# Designing a minibinder against S-adenosylmethionine decarboxylase proenzyme

The binder covers two neighbouring surfaces of this Bacillota proenzyme: a patch of sheet that includes V106, Y109, A111 and the strand around T124–H126, and a helix face running from A92 to A100. Strand 2 of the 94-residue binder pairs with the target's strand, while strands 3 to 5 lie over the helix. Every structure and change in binding described here comes from computation, not experiment.

Target: MAYSTYGRHITMDLREVAFEKLNDVRFLKEVMYEAAAQCGATVVGESFVQFSPQGVTGVLVLSESHLSIHTYPEEGFAAIDCYTCGYTVDPAVACDYLKAALGGRVVGYRALRRGSGAIEDLTTLHLAAANN

Starting binder: GTKKYTFEIEKVKPDKAKLQFFETEDFVLTLFQDENELTISVADNKNVAVGKIPISKKDKTKKFSFKKLPNMKFELKQDKKNITLIIIKKLEEQ

Each round makes swaps in the parent sequence, the best binder so far. Swaps always refer to binder residues.

## Strand 2 and the adjoining sheet

Round 1. What do D15F, F21L, E23A and F32H do together?

Result: They are predicted to impair binding severely, leaving no reliable model of the complex. In the parent, binder F21 rests against target V106, Y109, L125 and L127, and binder E23 forms a salt bridge with target K99. Shortening both plausibly loosens strand 2.

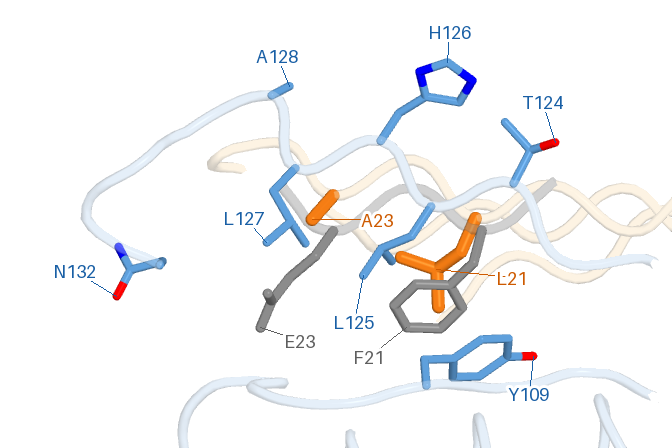
F21L and E23A near target Y109 and T124–A128, with old side chains gray, new ones orange and target residues blue. Each close-up shows one of several predicted models, with close polar atoms joined by dashes; some don't hold up in repeat predictions, and the text doesn't count them.

Round 2. How do T30E and A43W fare, on strands 3 and 4?

Result: The pair is computed to be highly unfavorable, with no dependable placement. Both parent residues touch target D96, T30 through a hydrogen bond. Glutamate may repel that aspartate, and tryptophan may crowd the helix.

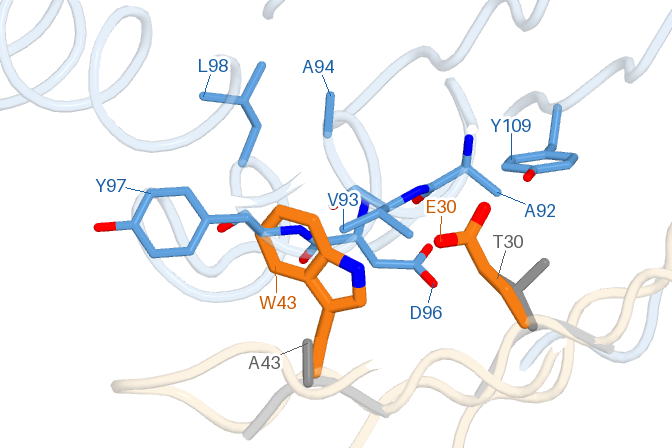
A43W and T30E, laid onto the parent's pose, near target A92, V93 and D96.

Round 3. What follows from L19K with F32V?

Result: Binding is predicted to be greatly impaired, and the binder's position becomes uncertain. Binder L19 lies against target Y109 and A111, and binder F32 against target R8. Lysine brings positive charge near that arginine, while valine offers it less surface.

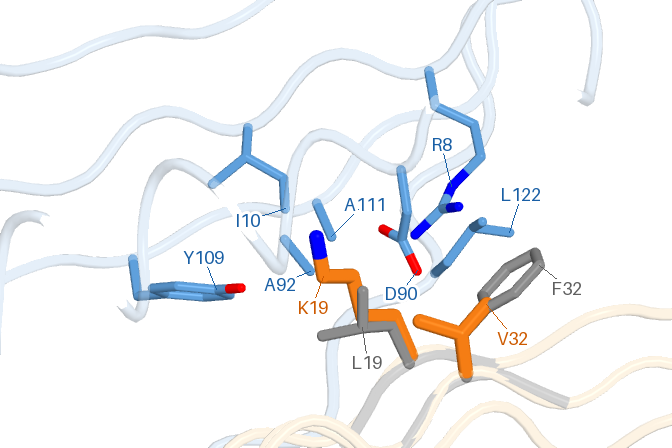
L19K and F32V, laid onto the parent's pose, near target R8, Y109 and A111.

Round 4. What about F21M, F22G, F32L and V50S?

Result: This set is computed to be very unfavorable and yields no trustworthy complex. It removes the rings that meet the target's V106–Y109 patch, H126 and R8, and puts a polar group by target V93. Glycine may also destabilize strand 2.

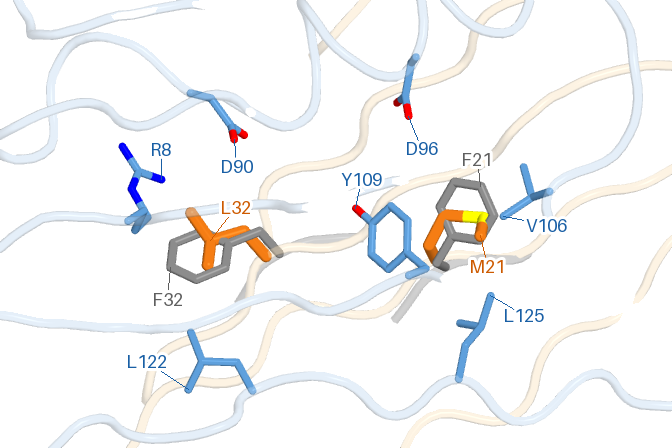
F21M and F32L near target R8, V106, Y109 and L125.

## The paired strand

Round 5. How does the binder respond to L19T and F21T?

Result: The swaps are predicted to impair binding sharply, and no clear arrangement emerges. Threonine suits strands, but probably covers less of the surface around target Y109 than the leucine and phenylalanine do.

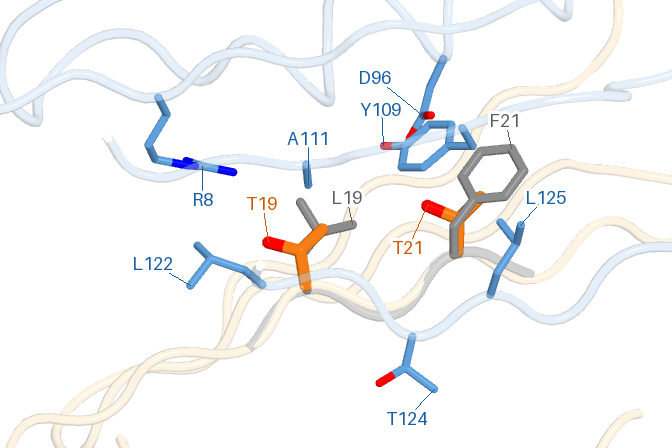
F21T and L19T, laid onto the parent's pose, near target Y109, A111 and L125.

Round 6. What is the effect of F22W with A43L?

Result: It is computed to be strongly unfavorable, without a credible bound structure. Binder F22 touches target H126, and binder A43 sits against target D96. Both side chains grow, so crowding is a possible cause.

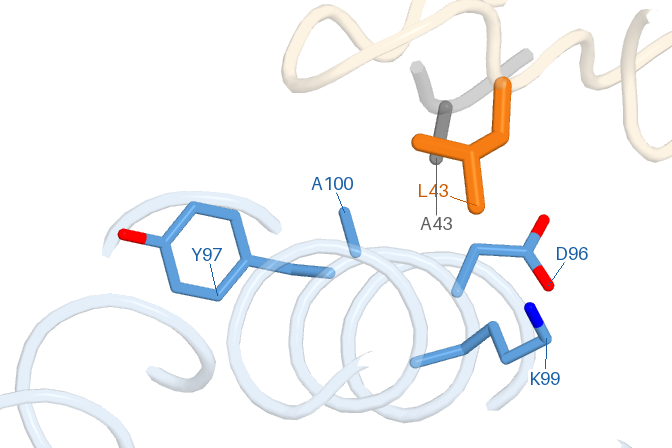
A43L beside target D96, Y97, K99 and A100.

Round 7. What happens with L19R and F21L?

Result: Predicted binding is heavily impaired, and the binder cannot be placed reliably. Position 19 gains a positive charge near target R8, while position 21 loses its ring beside target Y109. Either could be responsible.

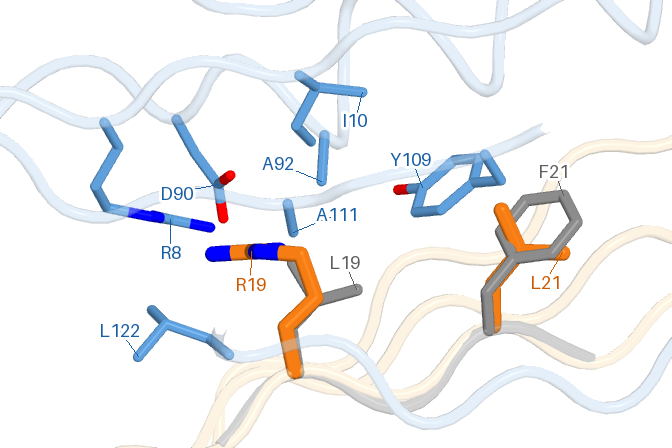
L19R and F21L, laid onto the parent's pose, near target R8, Y109 and A111.

Round 8. How do K18R and L19Q fare?

Result: They are predicted to improve binding and enter the parent sequence. Binder Q19 trades leucine's packing on target Y109 for hydrogen bonds to target R8 and Y109, keeping the A111 contact and backbone pairing. Position 18 only grazes the target before and after, so the neutral amide is the likelier contributor.

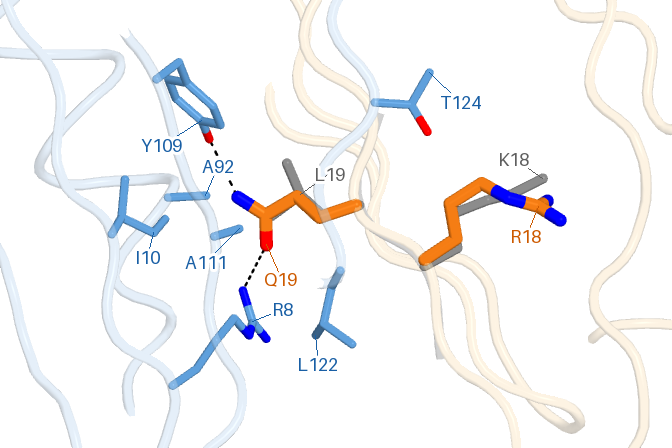
L19Q and K18R near target R8, Y109, A111, L122 and T124.

Round 9. What comes of F7L, F22Q, K46L and V50I?

Result: The combination is computed to be highly unfavorable. Binder Q22 only brushes target H126, where phenylalanine lay against it, and binder L7 loses contact with target A129. Position 46 loses a faint contact, while I50 still meets target V93. The missing rings may explain the drop.

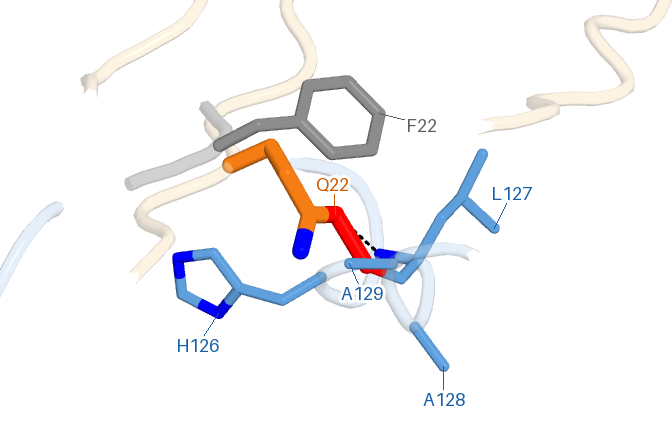
F22Q beside target H126, L127, A128 and A129.

## Strand ends and loops

Round 10. What do F7Y, A17E, E23Q and V50F do?

Result: Binding is predicted to improve, and this variant becomes the parent sequence. Binder E17 adds a salt bridge with target R113 while still touching L122. Binder Q23 gives up the bridge to target K99, but keeps its hydrogen bond to the V106 backbone and lies against R105 and L127. Binder F50 stays on target V93, and position 7 shifts from target A129 to A130. The new charge pair may help, though no swap is tested alone.

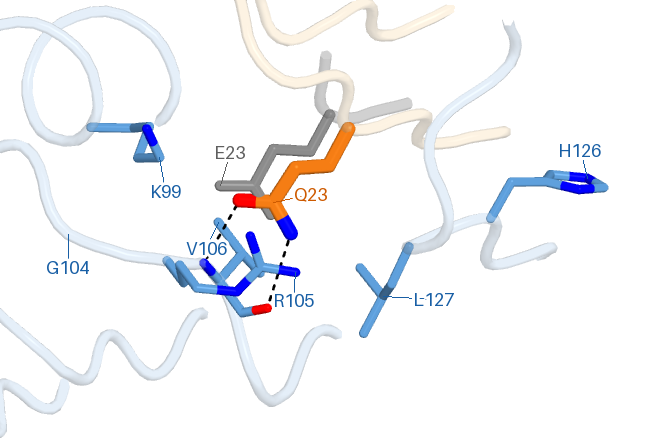
E23Q near target K99, R105, V106, H126 and L127.

Round 11. How about Q20Y with A43F?

Result: These swaps are computed to be strongly unfavorable. Position 20 keeps its contact with target T124, but position 43 moves from target D96 to A100. Binder V28 loses target D96 and K99, and binder Q19 its hydrogen bond to target Y109. Despite new contacts at binder D15 and R18, the pattern suggests that the ring at 43 pushes the sheet off the helix.

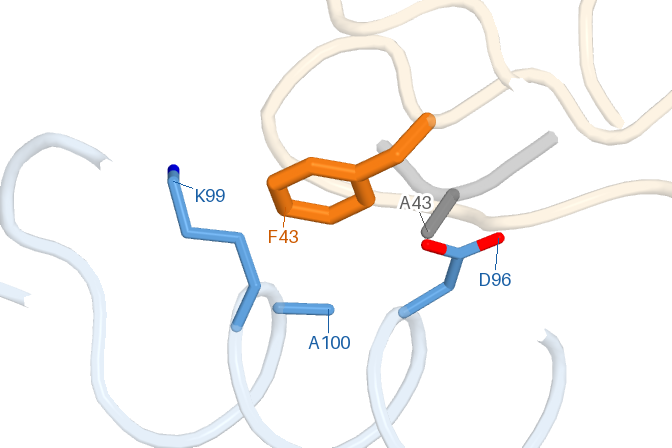
A43F beside target D96, K99 and A100.

Round 12. What follows from K4R, Q19K, D44Y and K46R?

Result: A large impairment of binding is predicted. Binder K19 reaches target D90 for a salt bridge, but forfeits the hydrogen bonds to R8 and Y109. Binder R46 approaches the like-charged target K21, and positions 4 and 44 stay peripheral. Binder V28, T30 and F32 all lose packing, which the new bridge apparently cannot offset.

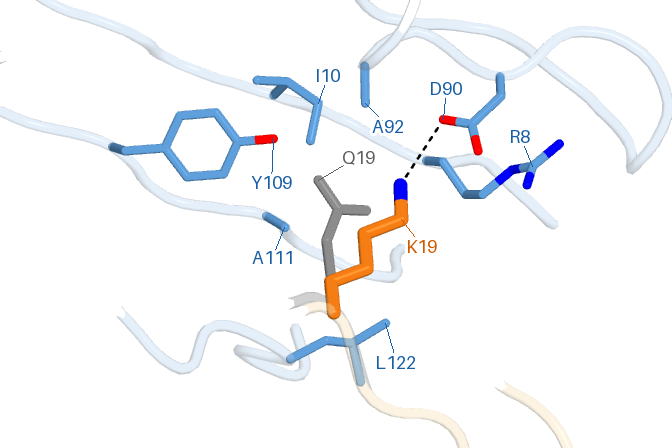
Q19K near target R8, D90, Y109, A111 and L122.

Round 13. How do K3R, R18E, Q23L and A43L fare?

Result: They are computed to be very unfavorable, with no convincing complex. Positions 3 and 18 have little or no target contact in the parent. Likelier causes are leucine at 23, whose side chain cannot hydrogen-bond to the target's V106 backbone, and added bulk at 43.

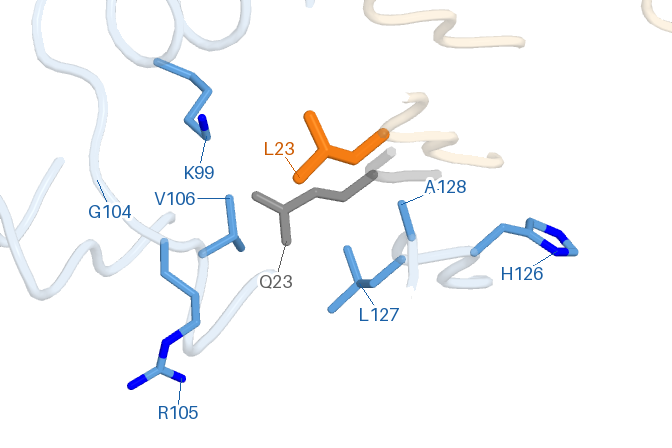
Q23L near target K99, R105, V106 and H126.

Round 14. What do Q23Y and N47Y bring?

Result: The pair is predicted to impair binding greatly. Binder Y23 keeps the hydrogen bond to target V106 and touches K99, but loses R105 and L127. Binder F21 also loses target L127, and position 47 no longer grazes target A100. Tyrosine at 23 may be too bulky for the end of the strand pair.

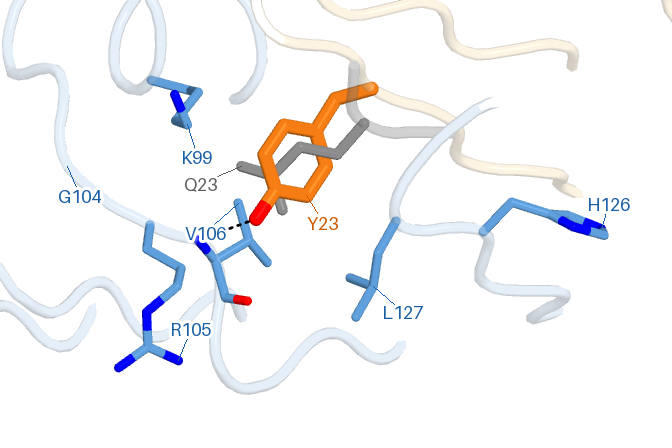
Q23Y near target K99, R105, V106 and L127.

## The target's sheet and helix face

Round 15. What is the effect of Q19V with S41T?

Result: It is computed to be favorable, and both swaps join the parent sequence. Binder V19 exchanges side-chain hydrogen bonds for packing against target Y109 and L122, keeping A111. Binder T41 replaces serine's hydrogen bond to target D96 with packing on V93 and D96, and binder F21 now reaches target M12. Both new residues are β-branched, which may steady their strands and tighten the fit.

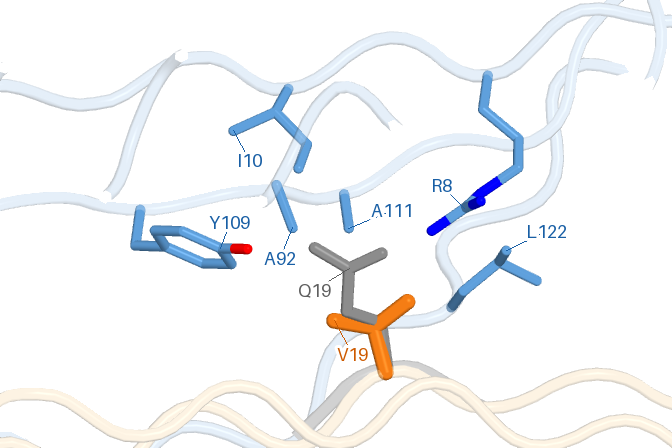
Q19V near target R8, Y109, A111 and L122.

Round 16. How do F22S and N45L fare?

Result: Binding is predicted to be severely impaired. Binder S22 merely skims target H126, and binder F21 loses target M12. Position 45 remains marginal, so the lost ring is the more likely cause.

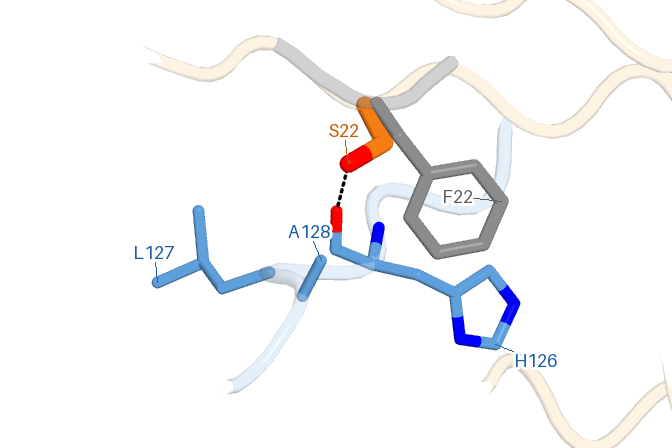
F22S beside target H126, L127 and A128.

Round 17. What happens with E17P and A43L?

Result: The swaps are computed to be highly unfavorable, leaving the binder's placement unresolved. In this parent, binder E17 hydrogen-bonds to target Y6 and pairs with R113. Proline can do neither, and leucine at 43 may crowd target D96.

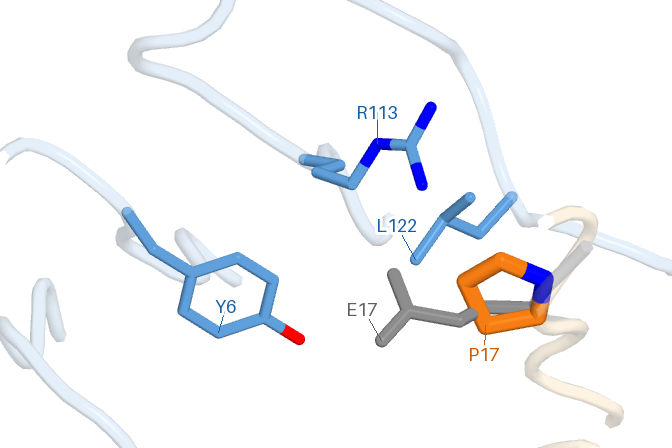
E17P, laid onto the parent's pose, near target Y6, R113 and L122.

Round 18. What about F21L, Q23E, F32Y and A43Q?

Result: This set is predicted to impair binding sharply and gives no reliable complex. Glutamate at 23 is compatible with the starting interface, so suspicion falls more on the lost ring at 21, the bulk at 43 or the added hydroxyl near target R8.

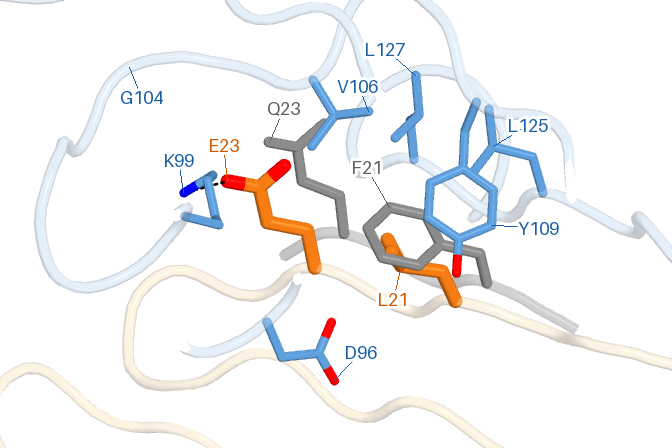
F21L and Q23E near target K99, V106, Y109, L125 and L127.

Round 19. What do R18M and A43Q do?

Result: They are computed to be strongly unfavorable. Position 18 remains peripheral, while binder Q43 touches target A100 as well as D96. Binder D15 and N45 gain hydrogen bonds, but binder V19, F21 and V28 lose target Y109, M12 and D96 respectively. The longer side chain at 43 may shift the whole sheet.

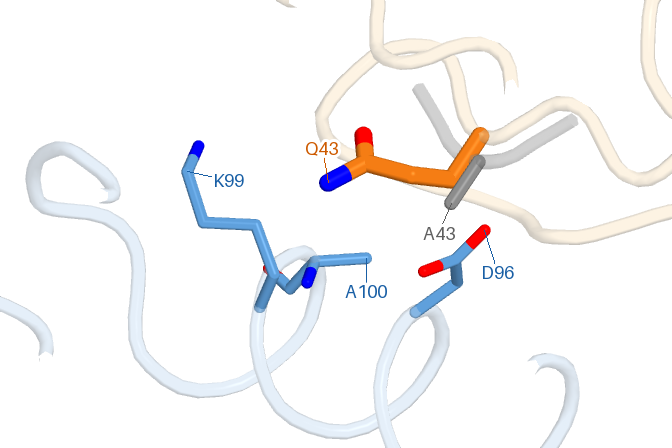
A43Q beside target D96, K99 and A100.

## What this target wants from a binder

The best design comes from round 15 and is predicted to bind far better than the start, with a confidently modelled interface. It carries F7Y, A17E, K18R, L19V, E23Q, S41T and V50F.

Final binder: GTKKYTYEIEKVKPDKERVQFFQTEDFVLTLFQDENELTITVADNKNVAFGKIPISKKDKTKKFSFKKLPNMKFELKQDKKNITLIIIKKLEEQ

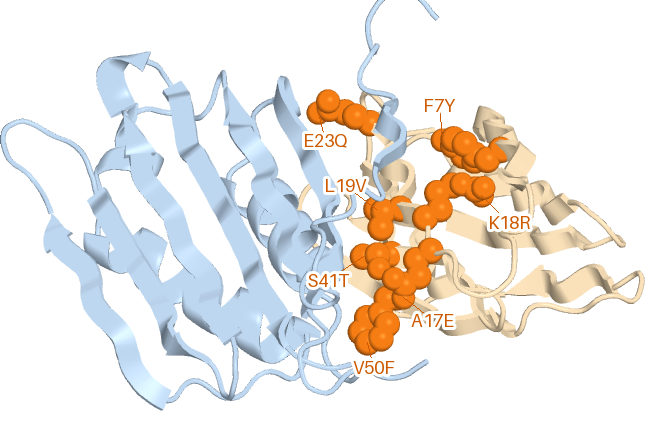
The whole final complex, with the target pale blue, the binder pale orange and side chains that differ from the start as orange spheres.

The predictions favor a binder strand paired with target L122–H126, carrying phenylalanine at 21 for the hydrophobic patch and at 22 for target H126. They favor a neutral residue at 19, with valine in the best design, glutamine at 23 for the target's V106 backbone, and glutamate at 17 for target Y6 and R113.

Over the target's helix, they favor compact binder residues at V28, T30, T41 and A43, with V48 and F50 covering target V93. Binder F32 against target R8 is also worth keeping.

They disfavor anything larger than alanine at 43, positive charge at 19, leucine or tyrosine at 23, and replacing the phenylalanines at 21, 22 or 32. Because swaps always come in groups, these preferences are inferences, firmest where the same pattern recurs.